The target is the Roadblock/LAMTOR2 domain-containing protein from Thermofilum pendens.

Target sequence: MSTRGVETESAKPDLEALRGDESARSIAKLVKNISGVDCFVVFGNSSFAAYSNLTESWLINKVATLAFLLREIGNVMAAEVGKGEAETITVCAENGSGIVVYTKPCRMGNIAVVFDEHAKIGVLLYMLKHPHSKIE

Starting minibinder: MTDRQVANLLEVAAIIAAVRVSETDRELERRVRRLESFLKRFLPGSTARRFARRLRSAWANDEPNSFTITFMRAYMAAKKGILASN

The predicted pose of the binder on its target:
Amino acid sequence: MSTRGVETESAKPDLEALRGDESARSIAKLVKNISGVDCFVVFGNSSFAAYSNLTESWLINKVATLAFLLREIGNVMAAEVGKGEAETITVCAENGSGIVVYTKPCRMGNIAVVFDEHAKIGVLLYMLKHPHSKIE
Amino acid sequence: MTDRQVANLLEVAAIIAAVRVSETDRELERRVRRLESFLKRFLPGSTARRFARRLRSAWANDEPNSFTITFMRAYMAAKKGILASN
């Protein structure tokens, strides 16, 4: 069954392109194997989620929206200090858990990763930025 | 950007984040009213009221995708209005 005729919103083409993007798929696979990751959301520039290990729509959309807003604020801050656009935004809670937003996994997408207090943030950031490097 | 534009962008982002994390009907209504009031500073009043009405409807009808589309469009419209302001 096809539903294509009813769903022509401005965000849909970007979301379909993101879902088909091999780099976005590879980052999602990579993140699944990182110790201490609670969940992730791959989302487009319009905040719609393309991939997630979460299943509840309200939660997926909440994480994507909050991650999108983090990116927007990070871009404002980076621009105001003359440093261009934000590449990563990391928020650490007092217990060592948190969220990282990486804006460069592919040309049309971003990834938000929620991590627990056992995650090695340096490793997480390195792997997000070097998804094709061999880790032995 | 001017200092005023930066302040307004940070404020609308904070208001929208508060709407997004609402847990009760009372919280949502209060926060949507705040968003509507803020939007009226940069958008036609009828447009701001339409965004607020759609947020309320999507929440009441358990429509998470419609909810998300609506306030992301409100954010982008506000951003455009803020950047065009003096």

Every structure and every change in binding described here comes from computation, not measurement.

## I69→W + Y75→K

Is the I69→W + Y75→K variant a poorer binder than the starting sequence, our initial working design?

Prediction: Yes, a poorer binder. Both mutations lie in the binder's helix 4. I69 rests against target F48, while Y75 lies against target F68 and E72 and hydrogen-bonds to E72. The variant has no reliable placement on the target. Tryptophan adds bulk and lysine gives up an aromatic face, but their effects cannot be separated here.

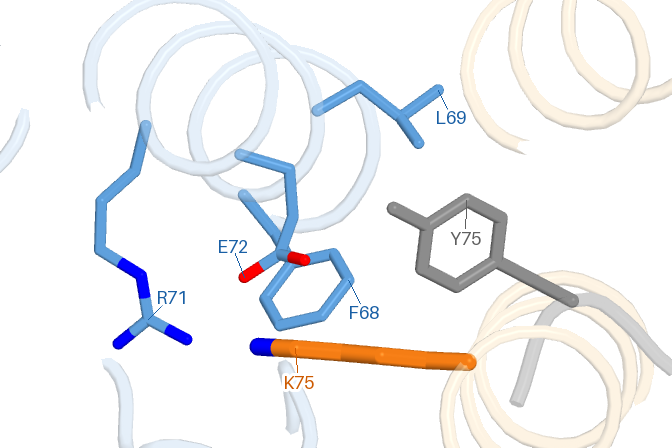
Y75→K overlaid on the earlier pose near target F68 and E72, with the old side chain gray, the new one orange and target residues blue. These views use one predicted model apiece and draw its polar contacts as dashes; a bond that most other predictions lack is treated as absent in the text.

## M72→F

Should I expect M72→F to boost binding?

Prediction: No, expect a steep decline. Binder M72, in helix 4, leans on target F68. Phenylalanine could in principle pair with that ring, yet the model finds no convincing complex. A rigid ring may fit these surroundings less readily than flexible methionine.

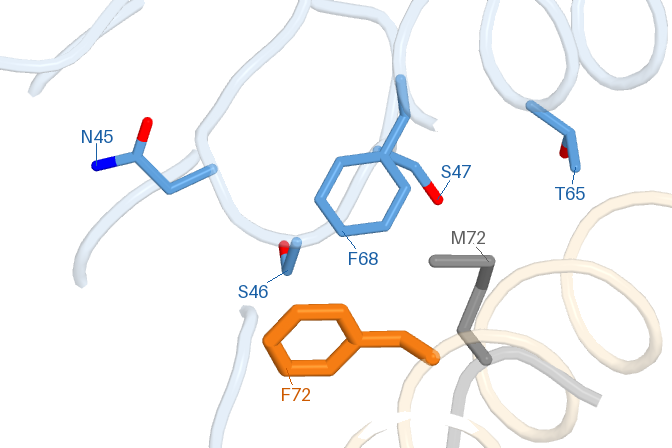
M72→F overlaid on the earlier pose near target S46, S47 and F68.

## A17→N

Would the A17→N variant outcompete the working design for the target?

Prediction: No, plausibly it would lose by a wide margin. A17, in the binder's helix 1, only grazes target L66 and L69. With asparagine the binding pose becomes uncertain, perhaps because a larger, polar group finds neither room nor hydrogen-bond partners beside two leucines.

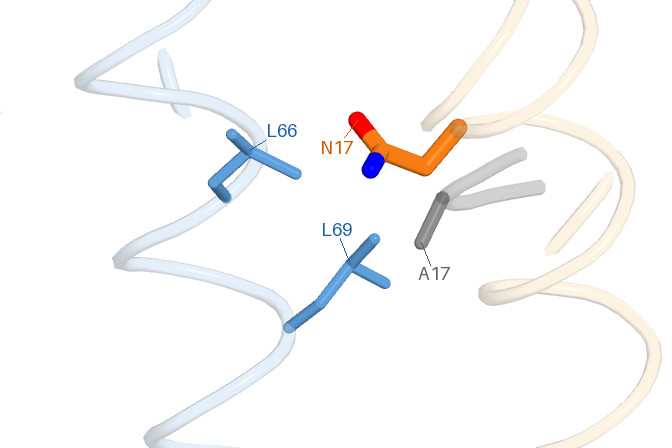
A17→N overlaid on the earlier pose near target L66 and L69.

## P64→K

Is P64→K harmful or helpful?

Prediction: Harmful, apparently. Binder P64 sits early in helix 4, against target S57 and W58. The lysine variant yields no dependable pose. Proline's compact ring probably suits the tryptophan surface and steadies the start of the helix in a way that a long, charged chain cannot.

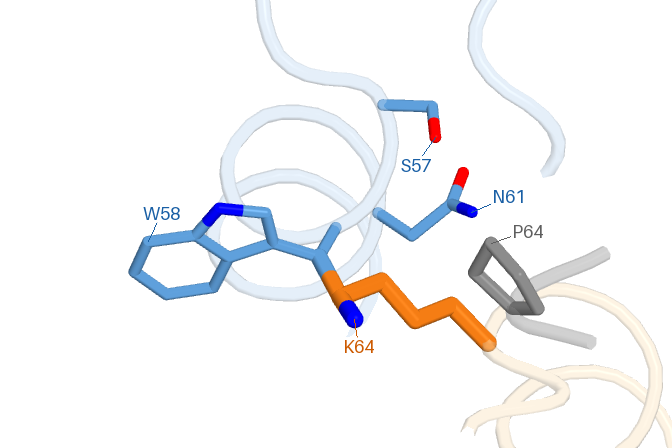
P64→K beside target S57, W58 and N61.

## I69→Y

Is the I69→Y variant a poorer binder than the working design?

Prediction: No, a roughly equivalent binder. Isoleucine sits snugly against target F48, whereas tyrosine only brushes it. Close hydrophobic contact from this helix 4 position therefore seems dispensable. With no gain, the working design keeps I69.

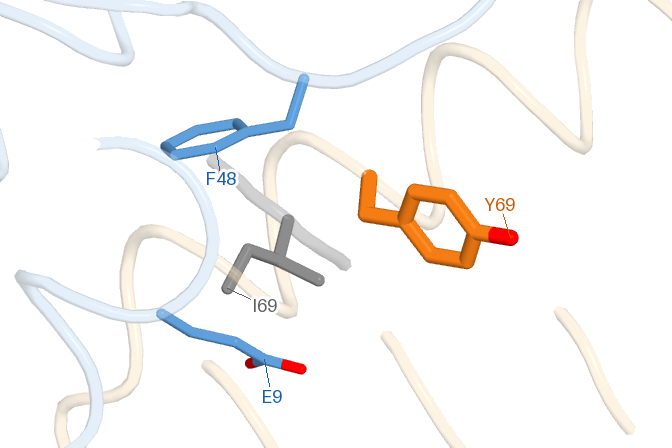
I69→Y beside target E9 and F48.

## F67→W

Should I expect F67→W to boost binding?

Prediction: No, expect a decline. Binder F67, in helix 4, rests on target W58. Tryptophan preserves the aromatic character, but the variant cannot be placed with confidence. Its larger double ring may not fit the space that phenylalanine fills.

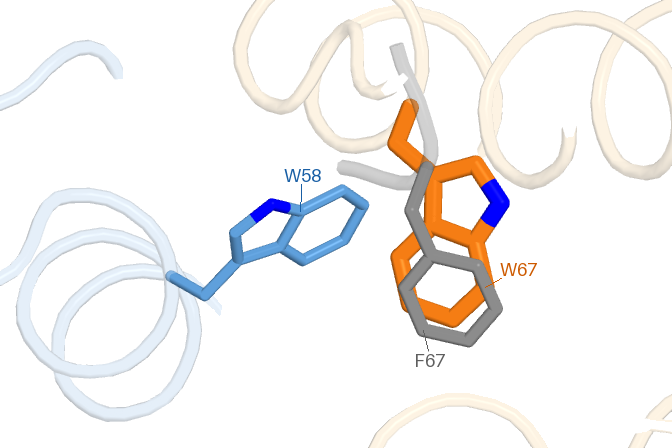
F67→W beside target W58.

## M72→E

Would the M72→E variant outcompete the working design for the target?

Prediction: Plausibly not; they look evenly matched. Glutamate keeps methionine's contact with target F68, reaches target G44 and hydrogen-bonds to its backbone. Binder M76 also settles against F68. These gains may only offset the cost of bringing a charge into the interface, and the mutation is not kept.

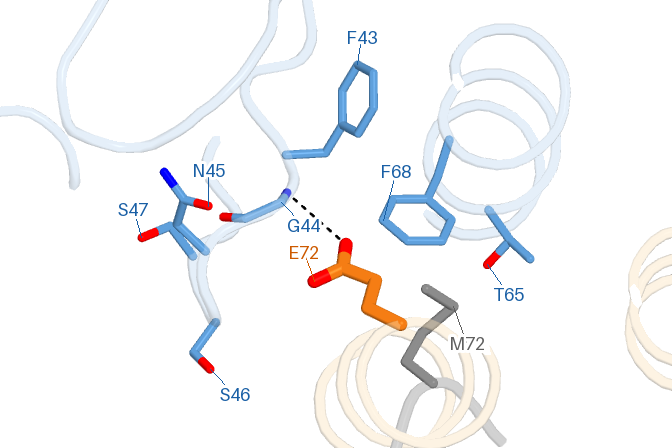
M72→E beside target G44 and F68.

## A13→K

Is A13→K harmful or helpful?

Prediction: Very harmful, apparently. A13, in the binder's helix 1, lies against target I73, and with lysine no credible pose emerges. Alanine probably lets the helix approach this hydrophobic surface closely, while lysine would crowd it and bring a charge along.

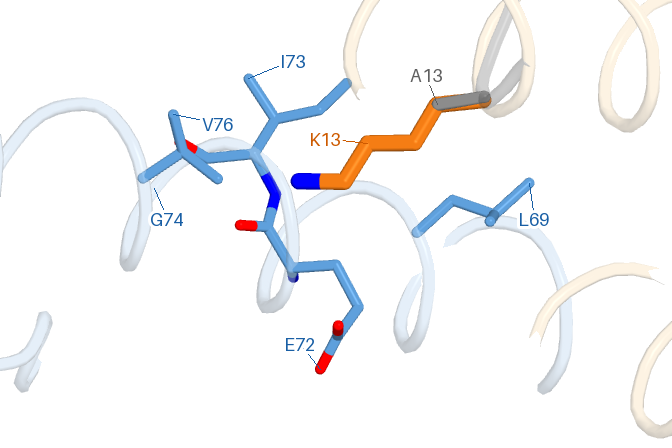
A13→K overlaid on the earlier pose near target L69, E72, I73 and V76.

## Y75→L

Is the Y75→L variant a poorer binder than the working design?

Prediction: Yes, a much poorer binder. Binder Y75 lies against target F68 and E72 and hydrogen-bonds to the latter. Leucine is hydrophobic but has neither ring nor hydroxyl, and the pose becomes unreliable. Tyrosine's combination of the two seems to matter, which also fits the earlier variant containing Y75→K.

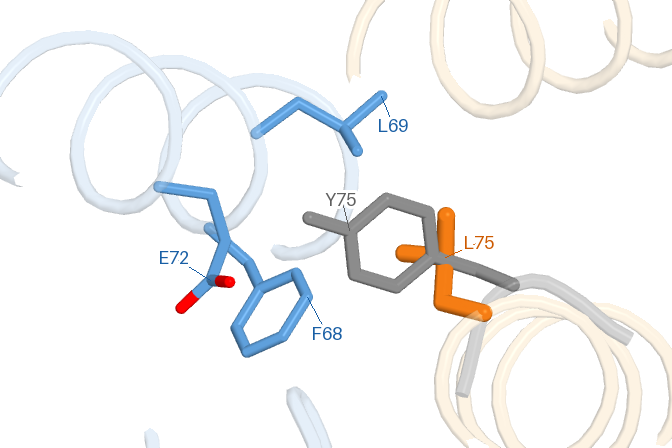
Y75→L overlaid on the earlier pose near target F68, L69 and E72.

## M72→L

Should I expect M72→L to boost binding?

Prediction: No, expect a sharp decline. Methionine's contact with target F68 gives way to a complex the model cannot settle on. Since glutamate is tolerated and phenylalanine is not, this design may need a side chain that stays slender and flexible near the backbone more than it needs hydrophobicity.

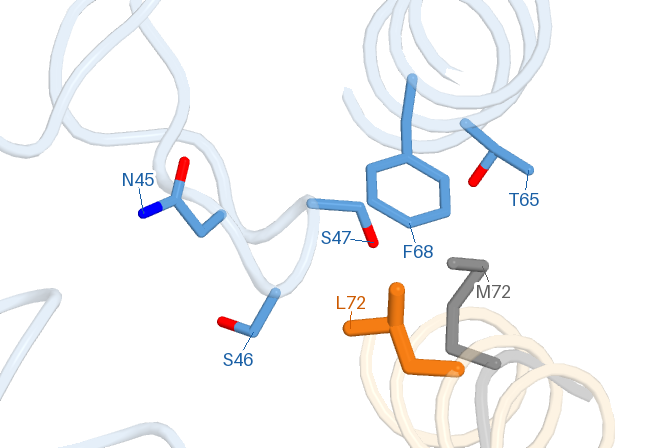
M72→L overlaid on the earlier pose near target S46, S47 and F68.

## A17→D

Would the A17→D variant outcompete the working design for the target?

Prediction: No, plausibly it would lose badly. Like asparagine, aspartate replaces alanine's light touch on target L66 and L69 and leaves no trustworthy pose. Both are larger, more polar and less helix-friendly than alanine, so charge alone is unlikely to be the problem.

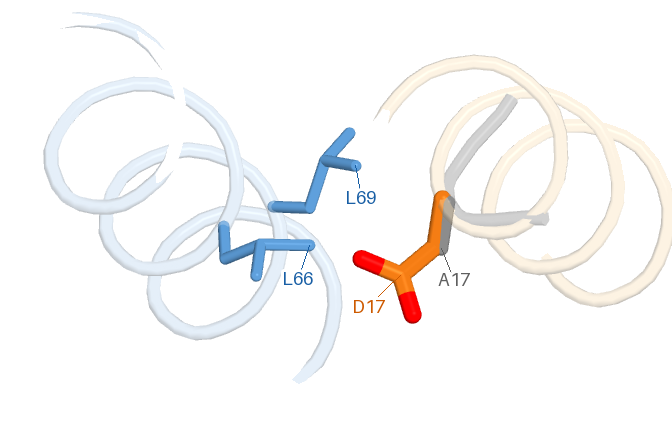
A17→D overlaid on the earlier pose near target L66 and L69.

## I69→T

Is I69→T harmful or helpful?

Prediction: Helpful, apparently. Where isoleucine leans on target F48, threonine hydrogen-bonds to that residue's backbone and touches target S47. Binder V6, N65 and M76 gain contacts with target V76, F48 and F68, respectively. A small polar side chain seems to suit this loop's available backbone, which tyrosine's more distant hydroxyl does not engage. I69→T enters the working design.

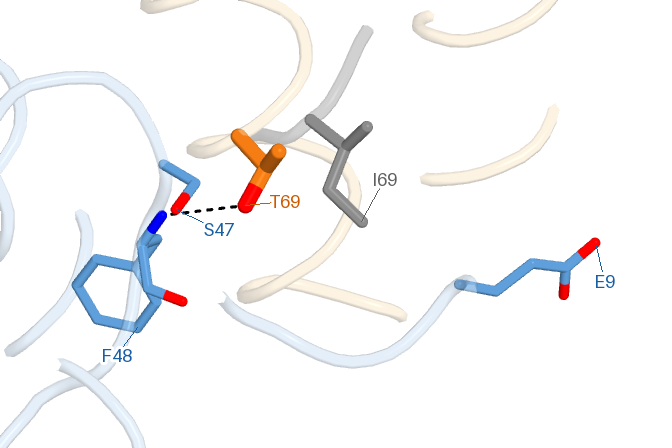
I69→T beside target S47 and F48.

## T68→D

Is the T68→D variant a poorer binder than the working design?

Prediction: No, it is a better binder. In helix 4, both threonine and aspartate touch target F48 and N61, but the hydrogen bond moves from N61 to target T65. The backbone of binder P64 now bonds to N61, and binder T69 touches target S46.

This rearranged polar network may outweigh the costs at the other end of the interface, where binder M1, V6 and L9 lose contacts with target E80 or V76, and binder D3 approaches the like-charged E80. T68→D is carried forward alongside I69→T.

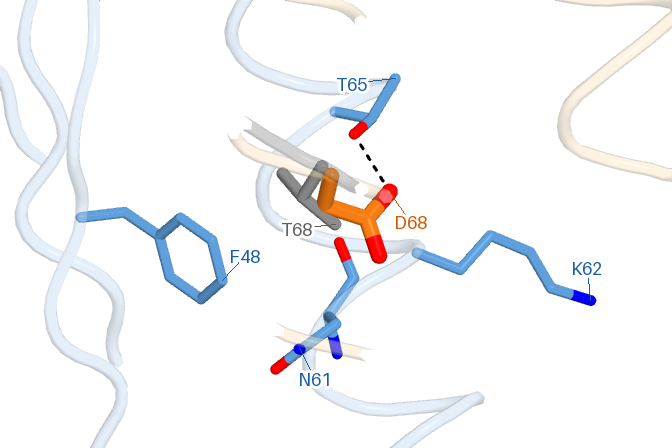
T68→D beside target F48, N61 and T65.

## R20→Q

Should I expect R20→Q to boost binding?

Prediction: No, expect a decline. Binder R20, in helix 1, lies along target K62 and T65 and hydrogen-bonds to the backbone of target W58. Glutamine keeps the first two contacts but bonds to the backbone of target N61 instead. Binder D68 gains a bond to N61, while binder W59 loses touch with W58. Arginine's longer reach may help secure the W58 region, and R20 stays.

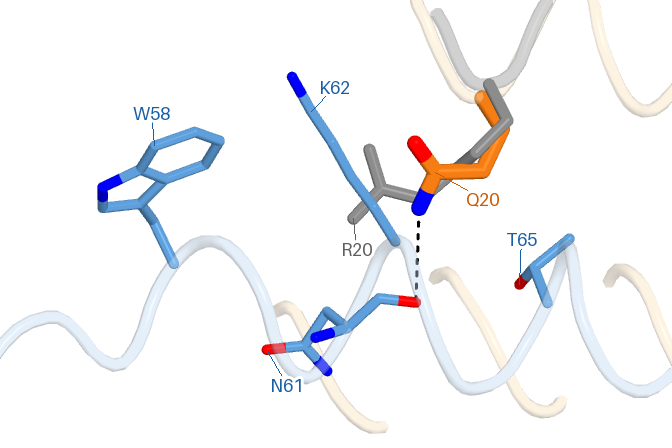
R20→Q beside target W58, N61, K62 and T65.

## M72→F with D68 and T69

Would the M72→F variant outcompete the present working design for the target?

Prediction: Plausibly not; they look evenly matched. Methionine now touches target S46, S47, F48, A64 and F68. Phenylalanine retains S46 and F68 and adds N45. Binder M1 and L9 regain their contacts and D3 moves away from target E80, but binder P64 and D68 lose packing against target N61 and F48, respectively.

The mutation is not adopted, though its earlier predicted penalty is gone. D68 and T69 may have changed the local fit enough to admit a ring.

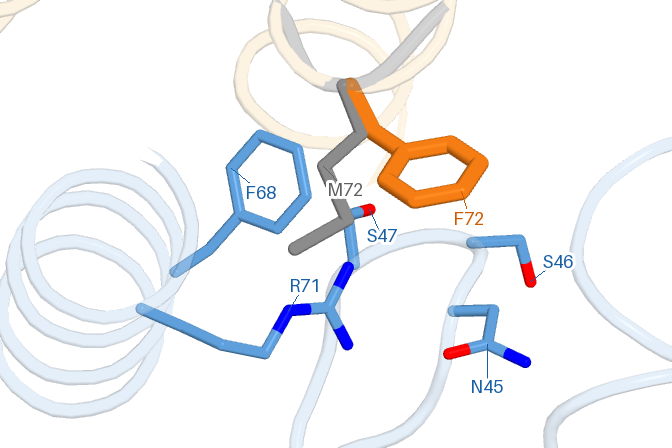
M72→F near target N45, S46 and F68, with the old binder overlaid on the new pose.

## M72→F + R73→E

Is M72→F + R73→E harmful or helpful?

Prediction: Helpful, apparently. Compared with methionine, F72 gives up target A64 and adds N45, keeping S46, S47, F48 and F68. Next door in helix 4, R73 touches target S46, whereas E73 has no lasting target contact. Binder V6 and L9 regain target V76, while binder W59, P64 and T69 lose packing against target W58, N61 and S46, respectively.

Since M72→F alone is neutral, R73→E appears to tip the balance, perhaps by letting the ring settle against the loop. Its effect without F72 is unknown. Both mutations join the working design.

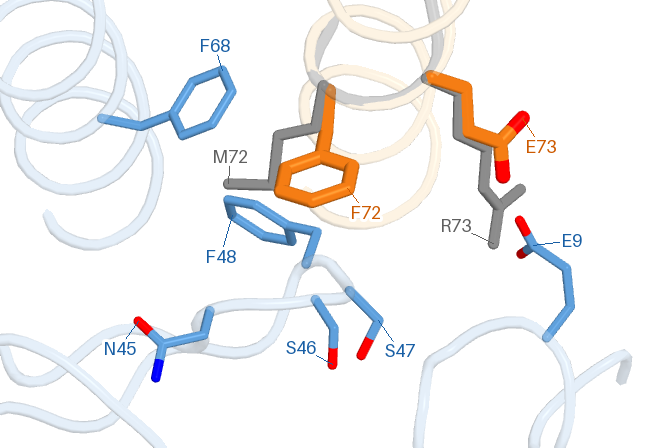
M72→F + R73→E near target N45, S46, S47, F48 and F68, with the old binder overlaid on the new pose.

## R20→Q with F72 and E73

Is the R20→Q variant a poorer binder than the updated working design?

Prediction: Yes, a far poorer binder. Glutamine again keeps target K62 and T65 and trades the backbone hydrogen bond to target W58 for one to N61. This time binder M76 also loses target F68. The repeated decline supports a need for arginine's reach, although these contacts do not clearly explain the larger drop. R20 is retained.

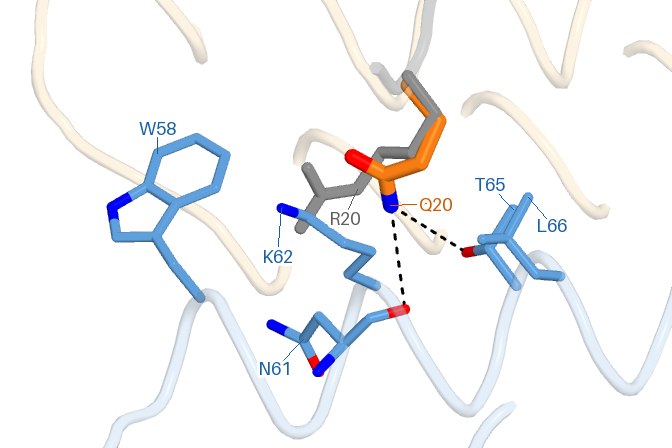
R20→Q beside target W58, N61, K62, T65 and L66.

## What the target wants from a binder

The best design carries T68→D + I69→T + M72→F + R73→E. It is predicted to bind far better than the start, with a confidently modelled interface.

Final sequence: MTDRQVANLLEVAAIIAAVRVSETDRELERRVRRLESFLKRFLPGSTARRFARRLRSAWANDEPNSFDTTFFEAYMAAKKGILASN

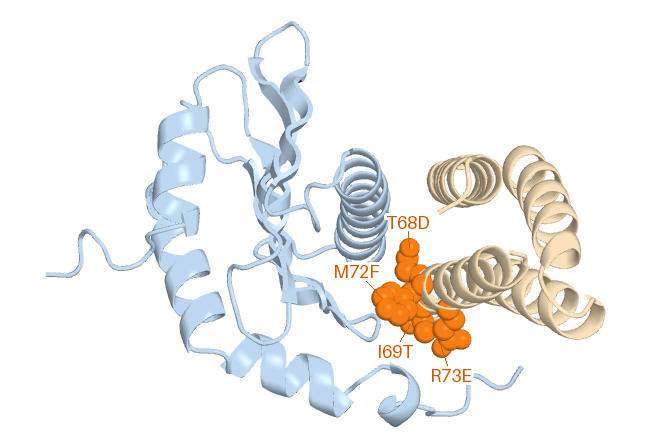
The final complex, with the target pale blue, the binder pale orange and side chains that differ from the start shown as orange spheres.

Along binder helix 1, the predictions favor a hydrophobic face, with V6, L9, L10, A13 and I16 covering target L69, I73 and V76. Alanine is preferred at 13 and 17, and arginine at 20 reaches the backbone of target W58.

In helix 4, they favor P64 and F67 against target W58, and Y75 against target F68 and E72, where binder K79 adds a salt bridge. Short polar residues suit positions 68 and 69: aspartate bonds to target T65, and threonine sits by target F48, although its backbone bond is not seen in the final model. With those in place, F72 paired with E73 is favored, the ring spanning the target's N45–F48 loop and F68.

The predictions argue against lysine at binder positions 13 and 64, asparagine or aspartate at 17, glutamine at 20, tryptophan at 67 and leucine at 75. Position 72 depends on its neighbours: leucine and phenylalanine both fare badly in the starting design, yet phenylalanine belongs to the best one.